Scientist: A tryptophan on a helix stands out at this site on the target, a bacterial Knr4/Smi1-like domain-containing protein. The target sequence is: MIEVDKKSIVYPLPSNERIADFEKAYRIEFPSEYKDFLKKYNGATLLTNILKIRDFEYIVERFLCLLDEPNENKIDGWYDLSVVLTQLDDRLIEDEDMVGMNIIPIASMFAGNFICLDYRNNSDPEIVIWFHEESGEFSPVTDKIADSINDFFNMLSKD

The binder is an antibody Fv, numbered sequentially along each chain, and it starts as: VH: QVQLVESGGGVVQPGRSLRLSCAASGFTKRVEAMHWVRQAPGKGLEWVAVIFLYRGRQSYIESVKGRFTISRDNSKNTLYLQMNSLRVEDTAVYYCALLDYSSYADFDNWGQGTLVTVSS VL: DVVMTQSPLSLAVTLGQPASISCRSTQSLSLQPWLVFLNWFQQRPGQSPRRLIYKVSERDSGVPDRFSGSESGTDFTLKISRVEAEDVGLYYCMQDLQLPRTFGQGTKVEIK

A model of the two together, with the target as the first chain:
């Protein structure tokens, strides 16, 4: 159901090894559908970029990418999964004593919000919006929008 | 297009209350927040308050905290500003506005304004 | 609170000549490198404000390309490449990185 703007795909596409390295570093396992998306459409903008929730329509700006060398890509390197995690830092962590990241941004929304994989309650992550305006250090504010990445993809539509 | 129309302004004495309304019409599904901005006669723009529509969070400029309440009525698609304990320095044209970034920003993002005069 | 300081506060320009308005923030307005929360508004005489530019340099719908915005650190600039009679009015920068939102003092643009 998702349609990708093929010109927006960020190359090189991540290898299975690069994805596995990320998963090991953050002690998570990506859903298979999300790994397939990364390997096929790394960092892309969708033509199906409208997220309808209750009576609202949000725009998914683009997906984050996974790069071997984010520092060497001057444009898309800023949208790398690890780079974004580093920039948001403890605004994604619920408790100072928590080990590891449990809220993983995967797509940017306008105005500084992110679509995230949420591992806080289950190794199979839920999909949440993380809200920039309301989140603070060790105080992420989120709202659940889907049970799985596949359900999230099915919520997306064209304008 | 979203269109915004303010009403409820008038002349009141200090210490009294006034309730402003902002009727929103048109395509409002992409409106994430609604703001009140005021402009005292001959002065610049001053942000007053916001309500974020998805989660209902409210925030205010310090000088109006505890006196002003922003709210909305989803059934009427209407934003309100309840202004209590009005002071002379609250005298201004009050605008309802969409200030936040939008990727489909074809909005006329400000109403026409409604004048509030607080004088004895 | 983030303080936005505009310069000049008043500007008289000959028709067809360029105009430049500066705005300085007391802190970075960047949330991410691609997302800088600086906007410019125009208020023509007797009218409500309208947004000209968001995200430093993105023109809003219907805004002529003679308007452009740029940044250098915490300094922001609105340029009008060739001033027209309809450009008379007040111009404000505003940050929307954090609450409270804050405006600059305004710059009055007049035709000389």
């Amino acid at each position: 159901m998702i349609e990708v703007d093929k010109k927006s795909i960020v190359y090189p596409l991540p290898s299975n090894e690069r994805i596995a390295d990320f998963e090991k570093a953050y002690r998570i396992e990506f859903p298979s559908e999300y790994k397939d998306f990364l390997k096929k459409y790394n960092g892309a903008t969708l033509l199906t970029n409208i997220l309808k929730i209750r009576d609202f329509e949000y725009i998914v700006e683009r997906f984050l990418c996974l790069l071997d060398e984010p520092n060497e890509n001057k444009i898309d390197g800023w949208y790398d999964l690890s780079v974004v995690l580093t920039q948001l830092d403890d605004r994604l962590i619920e408790d100072e004593d928590m080990v590891g990241m449990n809220i993983i941004p995967i797509a940017s929304m306008f105005a500084g919000n992110f679509i995230c994989l949420d591992y806080r309650n289950n190794s199979d992550p839920e999909i949440v919006i993380w809200f920039h305006e309301e989140s603070g250090e060790f105080s992420p504010v989120t709202d659940k929008i889907a049970d799985s990445i596949n359900d999230f993809f099915n919520m997306l539509s064209k304008d | 297009q979203v269109q915004l129309v303010e009403s409820g302004g008038g002349v009141v004495q200090p210490g009294r209350s006034l309730r402003l309304s902002c009727a929103a019409s048109g395509f409002t599904k992409r409106v994430e927040a609604m703001h009140w901005v005021r402009q005292a006669p001959g002065k610049g723009l001053e942000w007053v308050a916001v309500i974020f529509l998805y989660r209902g969070r409210q925030s205010y400029i310090e000088s109006v905290k505890g006196r002003f309440t922003i709210s909305r009525d989803n059934s009427k698609n209407t934003l309100y500003l309840q202004m209590n304990s009005l002071r002379v320095e609250d005298t201004a044209v009050y605008y309802c506005a969409l200030l936040d970034y939008s990727s489909y920003a074809d909005f006329d993002n400000w109403g026409q304004g409604t004048l509030v005069t607080v004088s004895s | 609170d983030v303080v936005m300081t505009q310069s000049p506060l008043s500007l008289a320009v000959t028709l067809g000549q360029p105009a430049s308005i500066s705005c300085r923030s007391t802190q970075s307005l960047s949330l991410q490198p691609w997302l800088v929360f600086l906007n410019w508004f125009q208020q023509r005489p007797g009218q409500s404000p309208r947004r000209l530019i968001y995200k430093v340099s993105e023109r809003d719908s219907g805004v002529p390309d003679r308007f452009s915005g740029s940044e250098s650190g915490t300094d922001f600039t609105l340029k009008i490449s060739r001033v027209e009679a309809e450009d008379v009015g007040l111009y404000y920068c505003m940050q929307d990185l954090q609450l409270p939102r804050t405006f600059g003092q305004g710059t009055k643009v007049e035709i000389k």

Where does it sit?

Colleague: Its light-chain CDR-L1 loop meets that tryptophan, Trp78, while the heavy-chain loops cover strands and loops around target Phe56, Tyr58 and Phe131. All structures and binding effects here are computed estimates, untested by experiment.

Scientist: For the first round, tell me whether heavy-chain Y54H leaves binding better or worse than the start.

Colleague: Worse, by prediction. Tyr54, in CDR-H2, nestles among target Ile53, Arg54, Phe56, Tyr58, Phe131 and Asp143, hydrogen-bonding to Asp143 and, through its backbone, to Arg54. Histidine bonds to Tyr58 but loses Arg54, Phe56 and Asp143. The smaller, more polar ring probably fills this aromatic pocket poorly.

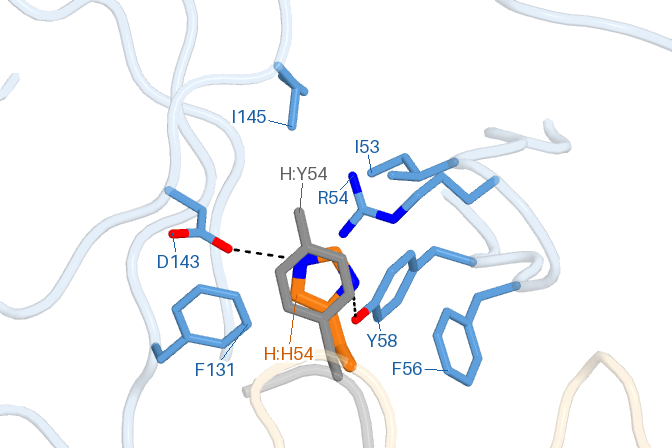
Heavy-chain Y54H near target Phe56, Tyr58 and Phe131, with the old side chain gray, the new one orange and target residues blue. Each close-up shows one of several predicted models, with close polar atoms joined by dashes; the text goes by what most predictions agree on, which may be fewer bonds.

Scientist: Does light-chain L97D leave binding unchanged?

Colleague: No, predicted binding goes down. Either residue at this CDR-L3 position only grazes target His132 and Glu133, so direct contacts explain little. A negative charge near Glu133 may be unwelcome.

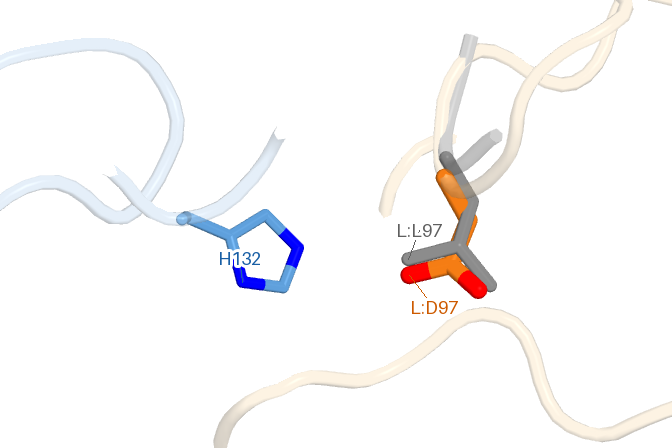
Light-chain L97D beside target His132.

Scientist: Could heavy-chain Y54F weaken the interaction?

Colleague: Unlikely; it should stay similar. Phenylalanine loses both hydrogen bonds and the Ile53 contact but keeps the rest of the pocket, while heavy-chain Arg55 gains a salt bridge to target Asp143. Set beside histidine, this suggests the large ring matters more than the hydroxyl. Tyr54 stays.

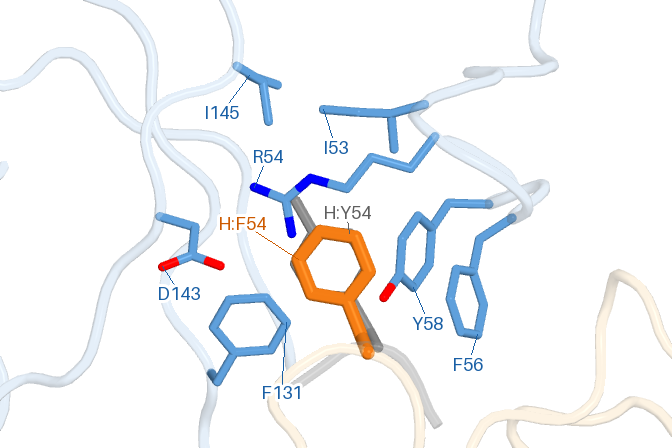
Heavy-chain Y54F among target Phe56, Tyr58, Phe131 and Asp143.

Scientist: Predict the direction in which heavy-chain R55T shifts affinity.

Colleague: Upward; affinity likely rises, and this becomes the running best. Arg55, in CDR-H2, touches target Phe131 and Val141 and forms a salt bridge with Glu134. Threonine keeps Phe131 and hydrogen-bonds to Glu134. Heavy-chain Phe52 now reaches Glu134 and heavy-chain Arg57 reaches Val141, though some hydrogen bonds elsewhere disappear. A compact polar residue may let its neighbours settle closer.

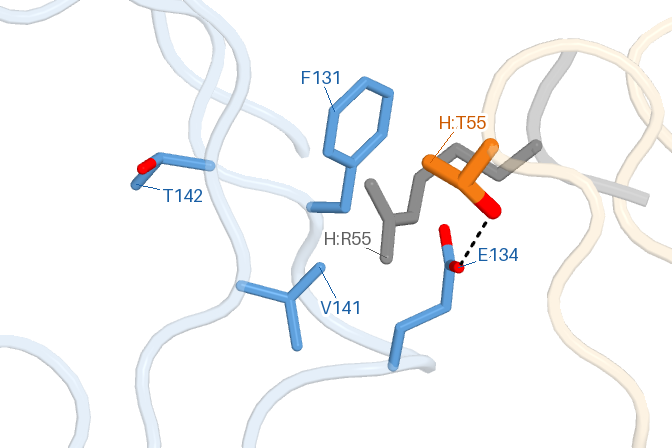
Heavy-chain R55T beside target Phe131, Glu134 and Val141.

Scientist: Is light-chain P33W deleterious to binding?

Colleague: Yes, it is predicted to be. Pro33, in CDR-L1, rests against target Trp78 and Gln87, whereas tryptophan keeps only Trp78. The extra bulk finds no new partner, and proline's rigidity may help shape the loop.

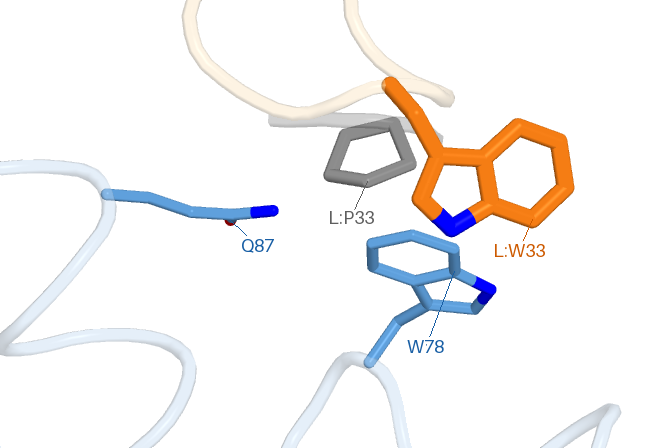
Light-chain P33W near target Trp78 and Gln87.

Scientist: Tell me whether heavy-chain R30F binds better or worse than the running best.

Colleague: Worse, in the model. Arg30, in CDR-H1, forms salt bridges with target Glu57 and Asp159. Phenylalanine still touches Glu57 but cannot pair with either charge, so this acidic patch seems to want a positive partner.

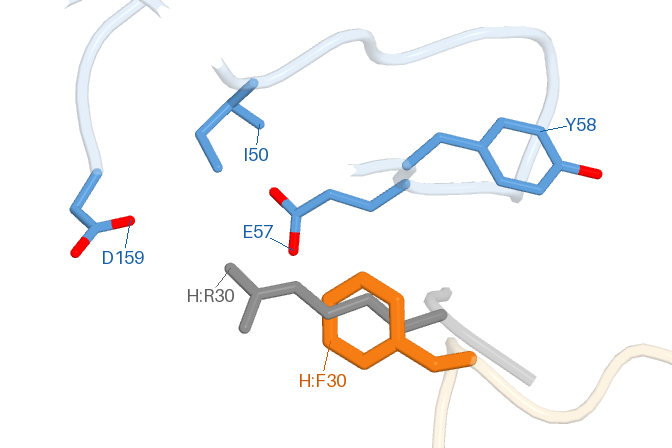
Heavy-chain R30F near target Glu57 and Asp159.

Scientist: Does light-chain L31F leave binding unchanged?

Colleague: No, predicted binding falls sharply. Leu31, in CDR-L1, fits against target Leu88, Gly112 and His132. Phenylalanine keeps those and adds Phe114 and Trp130, while light-chain Gln32 loses its hydrogen bond to target Gln87. Touching more residues need not mean fitting better: the ring may crowd a space suited to leucine.

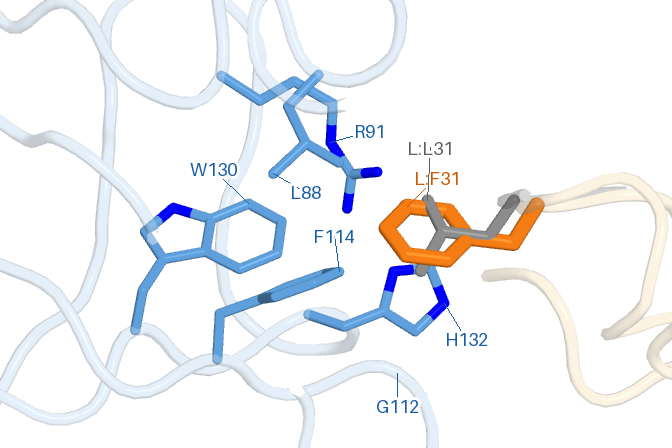
Light-chain L31F among target Leu88, Gly112, Phe114, Trp130 and His132.

Scientist: Could light-chain F37S weaken the interaction?

Colleague: Yes, it likely weakens it a great deal. Phe37, also in CDR-L1, covers target Ala111 and His132, but serine makes no lasting contact. The bond from light-chain Gln32 to Gln87 goes here too. Removing the ring probably leaves a gap over the target's loop.

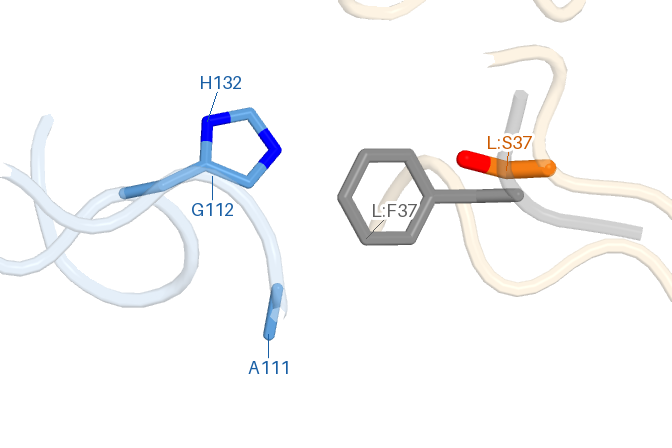
Light-chain F37S near target Ala111, Gly112 and His132.

Scientist: Which way do you predict heavy-chain L53A shifts affinity?

Colleague: Downward; affinity likely drops. Leu53, in CDR-H2, leans on target Phe56. Alanine still reaches that ring, but a lone methyl group presumably buries less of it.

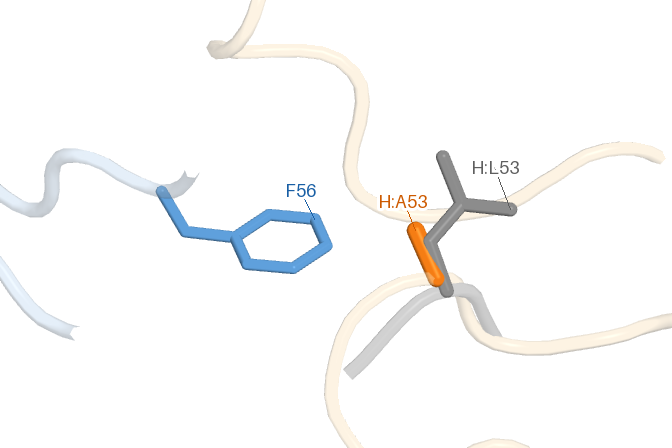
Heavy-chain L53A beside target Phe56.

Scientist: Is heavy-chain L53I deleterious to binding?

Colleague: Yes, severely so in the prediction. Leucine has its Phe56 contact, but with isoleucine the modelled placement is too uncertain to read contacts from. Branching next to the backbone might disturb the loop, though that is only a guess.

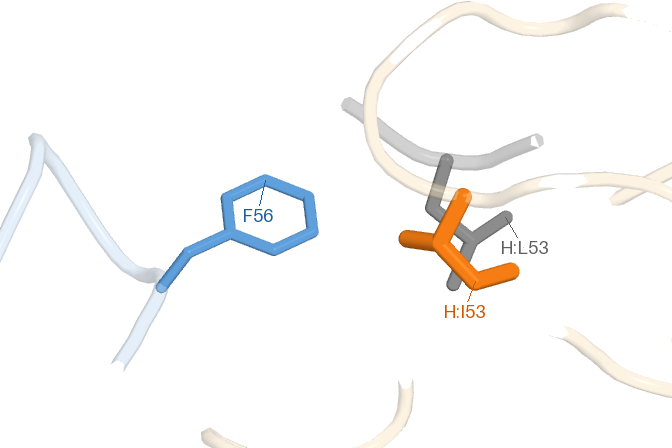
Heavy-chain L53I with target Phe56.

Scientist: Tell me whether heavy-chain T55N comes out better or worse than the running best.

Colleague: Neither; predicted binding looks about equal. Asparagine gives up threonine's contacts with target Phe131 and Glu134 and hydrogen-bonds to Asp143. Heavy-chain Tyr54 loses its own bond to Asp143, while heavy-chain Arg57 gains a salt bridge there. The trades appear to balance, and Thr55 stays.

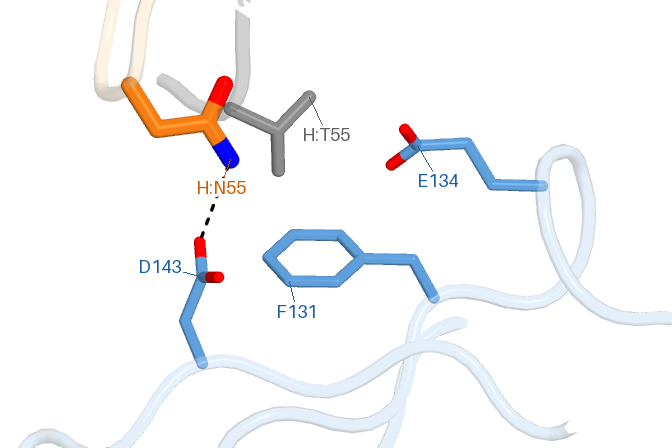
Heavy-chain T55N near target Phe131, Glu134 and Asp143.

Scientist: Does light-chain Q32A leave binding unchanged?

Colleague: No, predicted binding goes up, and the swap joins heavy-chain R55T in the running best. Gln32, in CDR-L1, hydrogen-bonds to target Gln87 and touches Phe114, while alanine merely brushes Gln87. However, light-chain Trp34 now reaches target Val84 and Phe114. Making room for that hydrophobic contact seems worth more than the hydrogen bond.

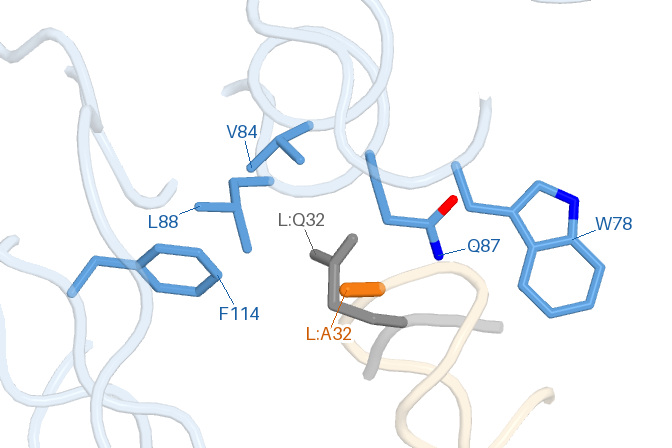
Light-chain Q32A near target Val84, Gln87 and Phe114.

Scientist: Could heavy-chain Y104L weaken the interaction?

Colleague: Unlikely; it should stay similar. Tyr104, in CDR-H3, lies against target Ile59, and leucine touches both Ile59 and Ile50. Leucine suits those isoleucines chemically, but the added contact brings no clear predicted gain, so tyrosine remains.

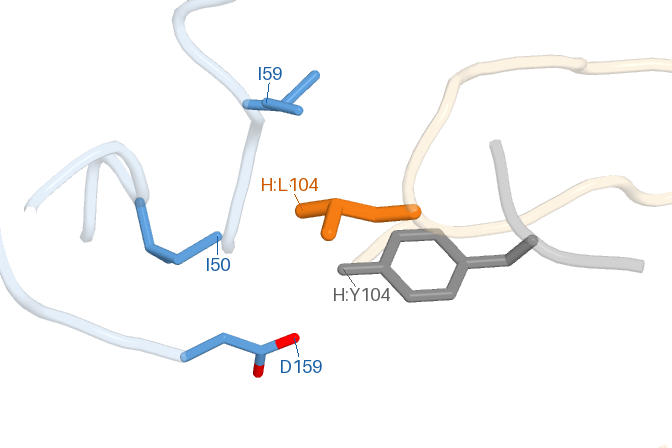
Heavy-chain Y104L near target Ile50, Ile59 and Asp159, with the old binder laid onto the new pose.

Scientist: Predict the direction in which heavy-chain E32Q shifts affinity.

Colleague: Upward; affinity likely rises, so the running best takes this swap too. Glu32, in CDR-H1, touches target Tyr58 and Phe110, and glutamine keeps only Tyr58. The contacts don't explain the gain. Plausibly, a neutral amide is cheaper than a charge to bury against an aromatic surface with acidic residues nearby.

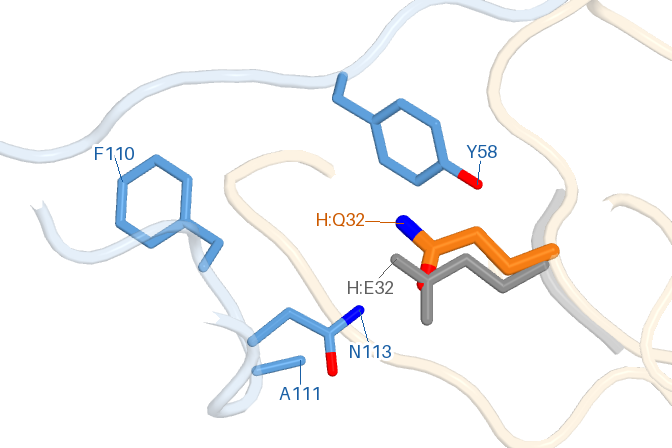
Heavy-chain E32Q beside target Tyr58 and Phe110.

Scientist: Is heavy-chain Y54N deleterious to binding?

Colleague: Yes, the prediction says so. Of tyrosine's pocket, asparagine keeps only target Phe56 and Tyr58, hydrogen-bonding to the latter. Heavy-chain Thr55 also loses its Phe131 contact and its bond to Glu134. As with histidine, a bond to Tyr58 apparently cannot replace a large ring.

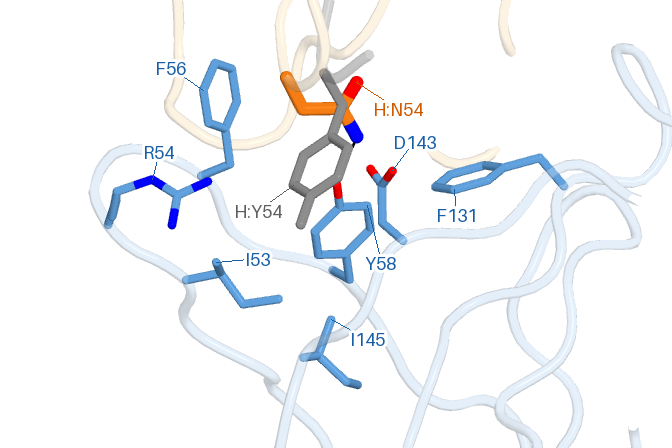
Heavy-chain Y54N near target Phe56, Tyr58, Phe131 and Asp143.

Scientist: Tell me whether heavy-chain Y104G binds better or worse than the running best.

Colleague: Neither; binding looks about equal in the model. In the running best, Tyr104 touches target Ile59 and hydrogen-bonds to Asp159, while glycine has no persistent contact. Together with the leucine result, that suggests this side chain contributes little. The swap is not carried forward.

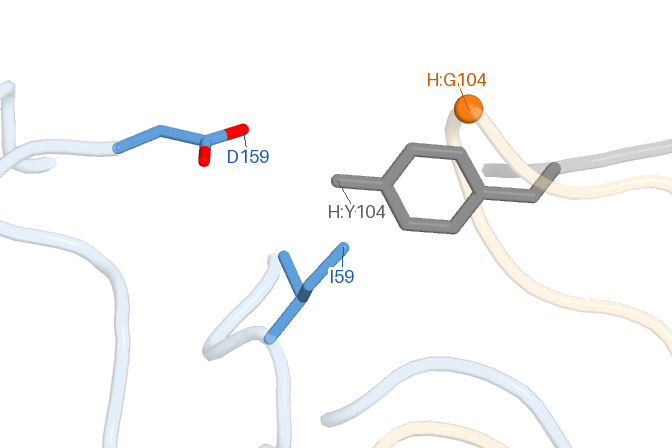
Heavy-chain Y104G near target Ile59 and Asp159.

Scientist: Which design is best overall?

Colleague: The one with heavy-chain R55T and E32Q and light-chain Q32A. It is predicted to bind far better than the start, and its interface is modelled with confidence. Its sequence is: VH: QVQLVESGGGVVQPGRSLRLSCAASGFTKRVQAMHWVRQAPGKGLEWVAVIFLYTGRQSYIESVKGRFTISRDNSKNTLYLQMNSLRVEDTAVYYCALLDYSSYADFDNWGQGTLVTVSS VL: DVVMTQSPLSLAVTLGQPASISCRSTQSLSLAPWLVFLNWFQQRPGQSPRRLIYKVSERDSGVPDRFSGSESGTDFTLKISRVEAEDVGLYYCMQDLQLPRTFGQGTKVEIK

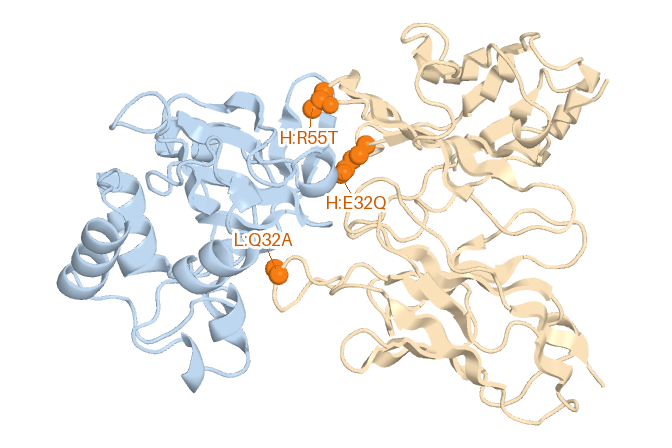
The final complex, with the target pale blue, the binder pale orange and side chains that differ from the start as orange spheres.

Scientist: So what does this target want from a binder?

Colleague: The predictions favor closely fitted hydrophobic side chains, with charge where it has a partner. On the heavy chain, that means tyrosine or phenylalanine at 54 for the pocket of target Phe56, Tyr58 and Phe131, leucine at 53 against Phe56, and arginine at 30 for Glu57 and Asp159. Position 55 does well with a small polar residue, threonine or asparagine, and 32 with neutral glutamine. Position 104 is tolerant.

On the light chain, they favor Leu31 and Phe37 over the target surface around Ala111, Gly112 and His132, and Pro33 against Trp78. A small residue at 32 appears to let Trp34 reach target Val84 and Phe114.

They argue against smaller polar residues at heavy-chain 54, alanine or especially isoleucine at heavy-chain 53, and losing the charge at heavy-chain 30. On the light chain, the things to avoid are bulky rings at 31 or 33, removing the ring at 37, and aspartate at 97 near target Glu133.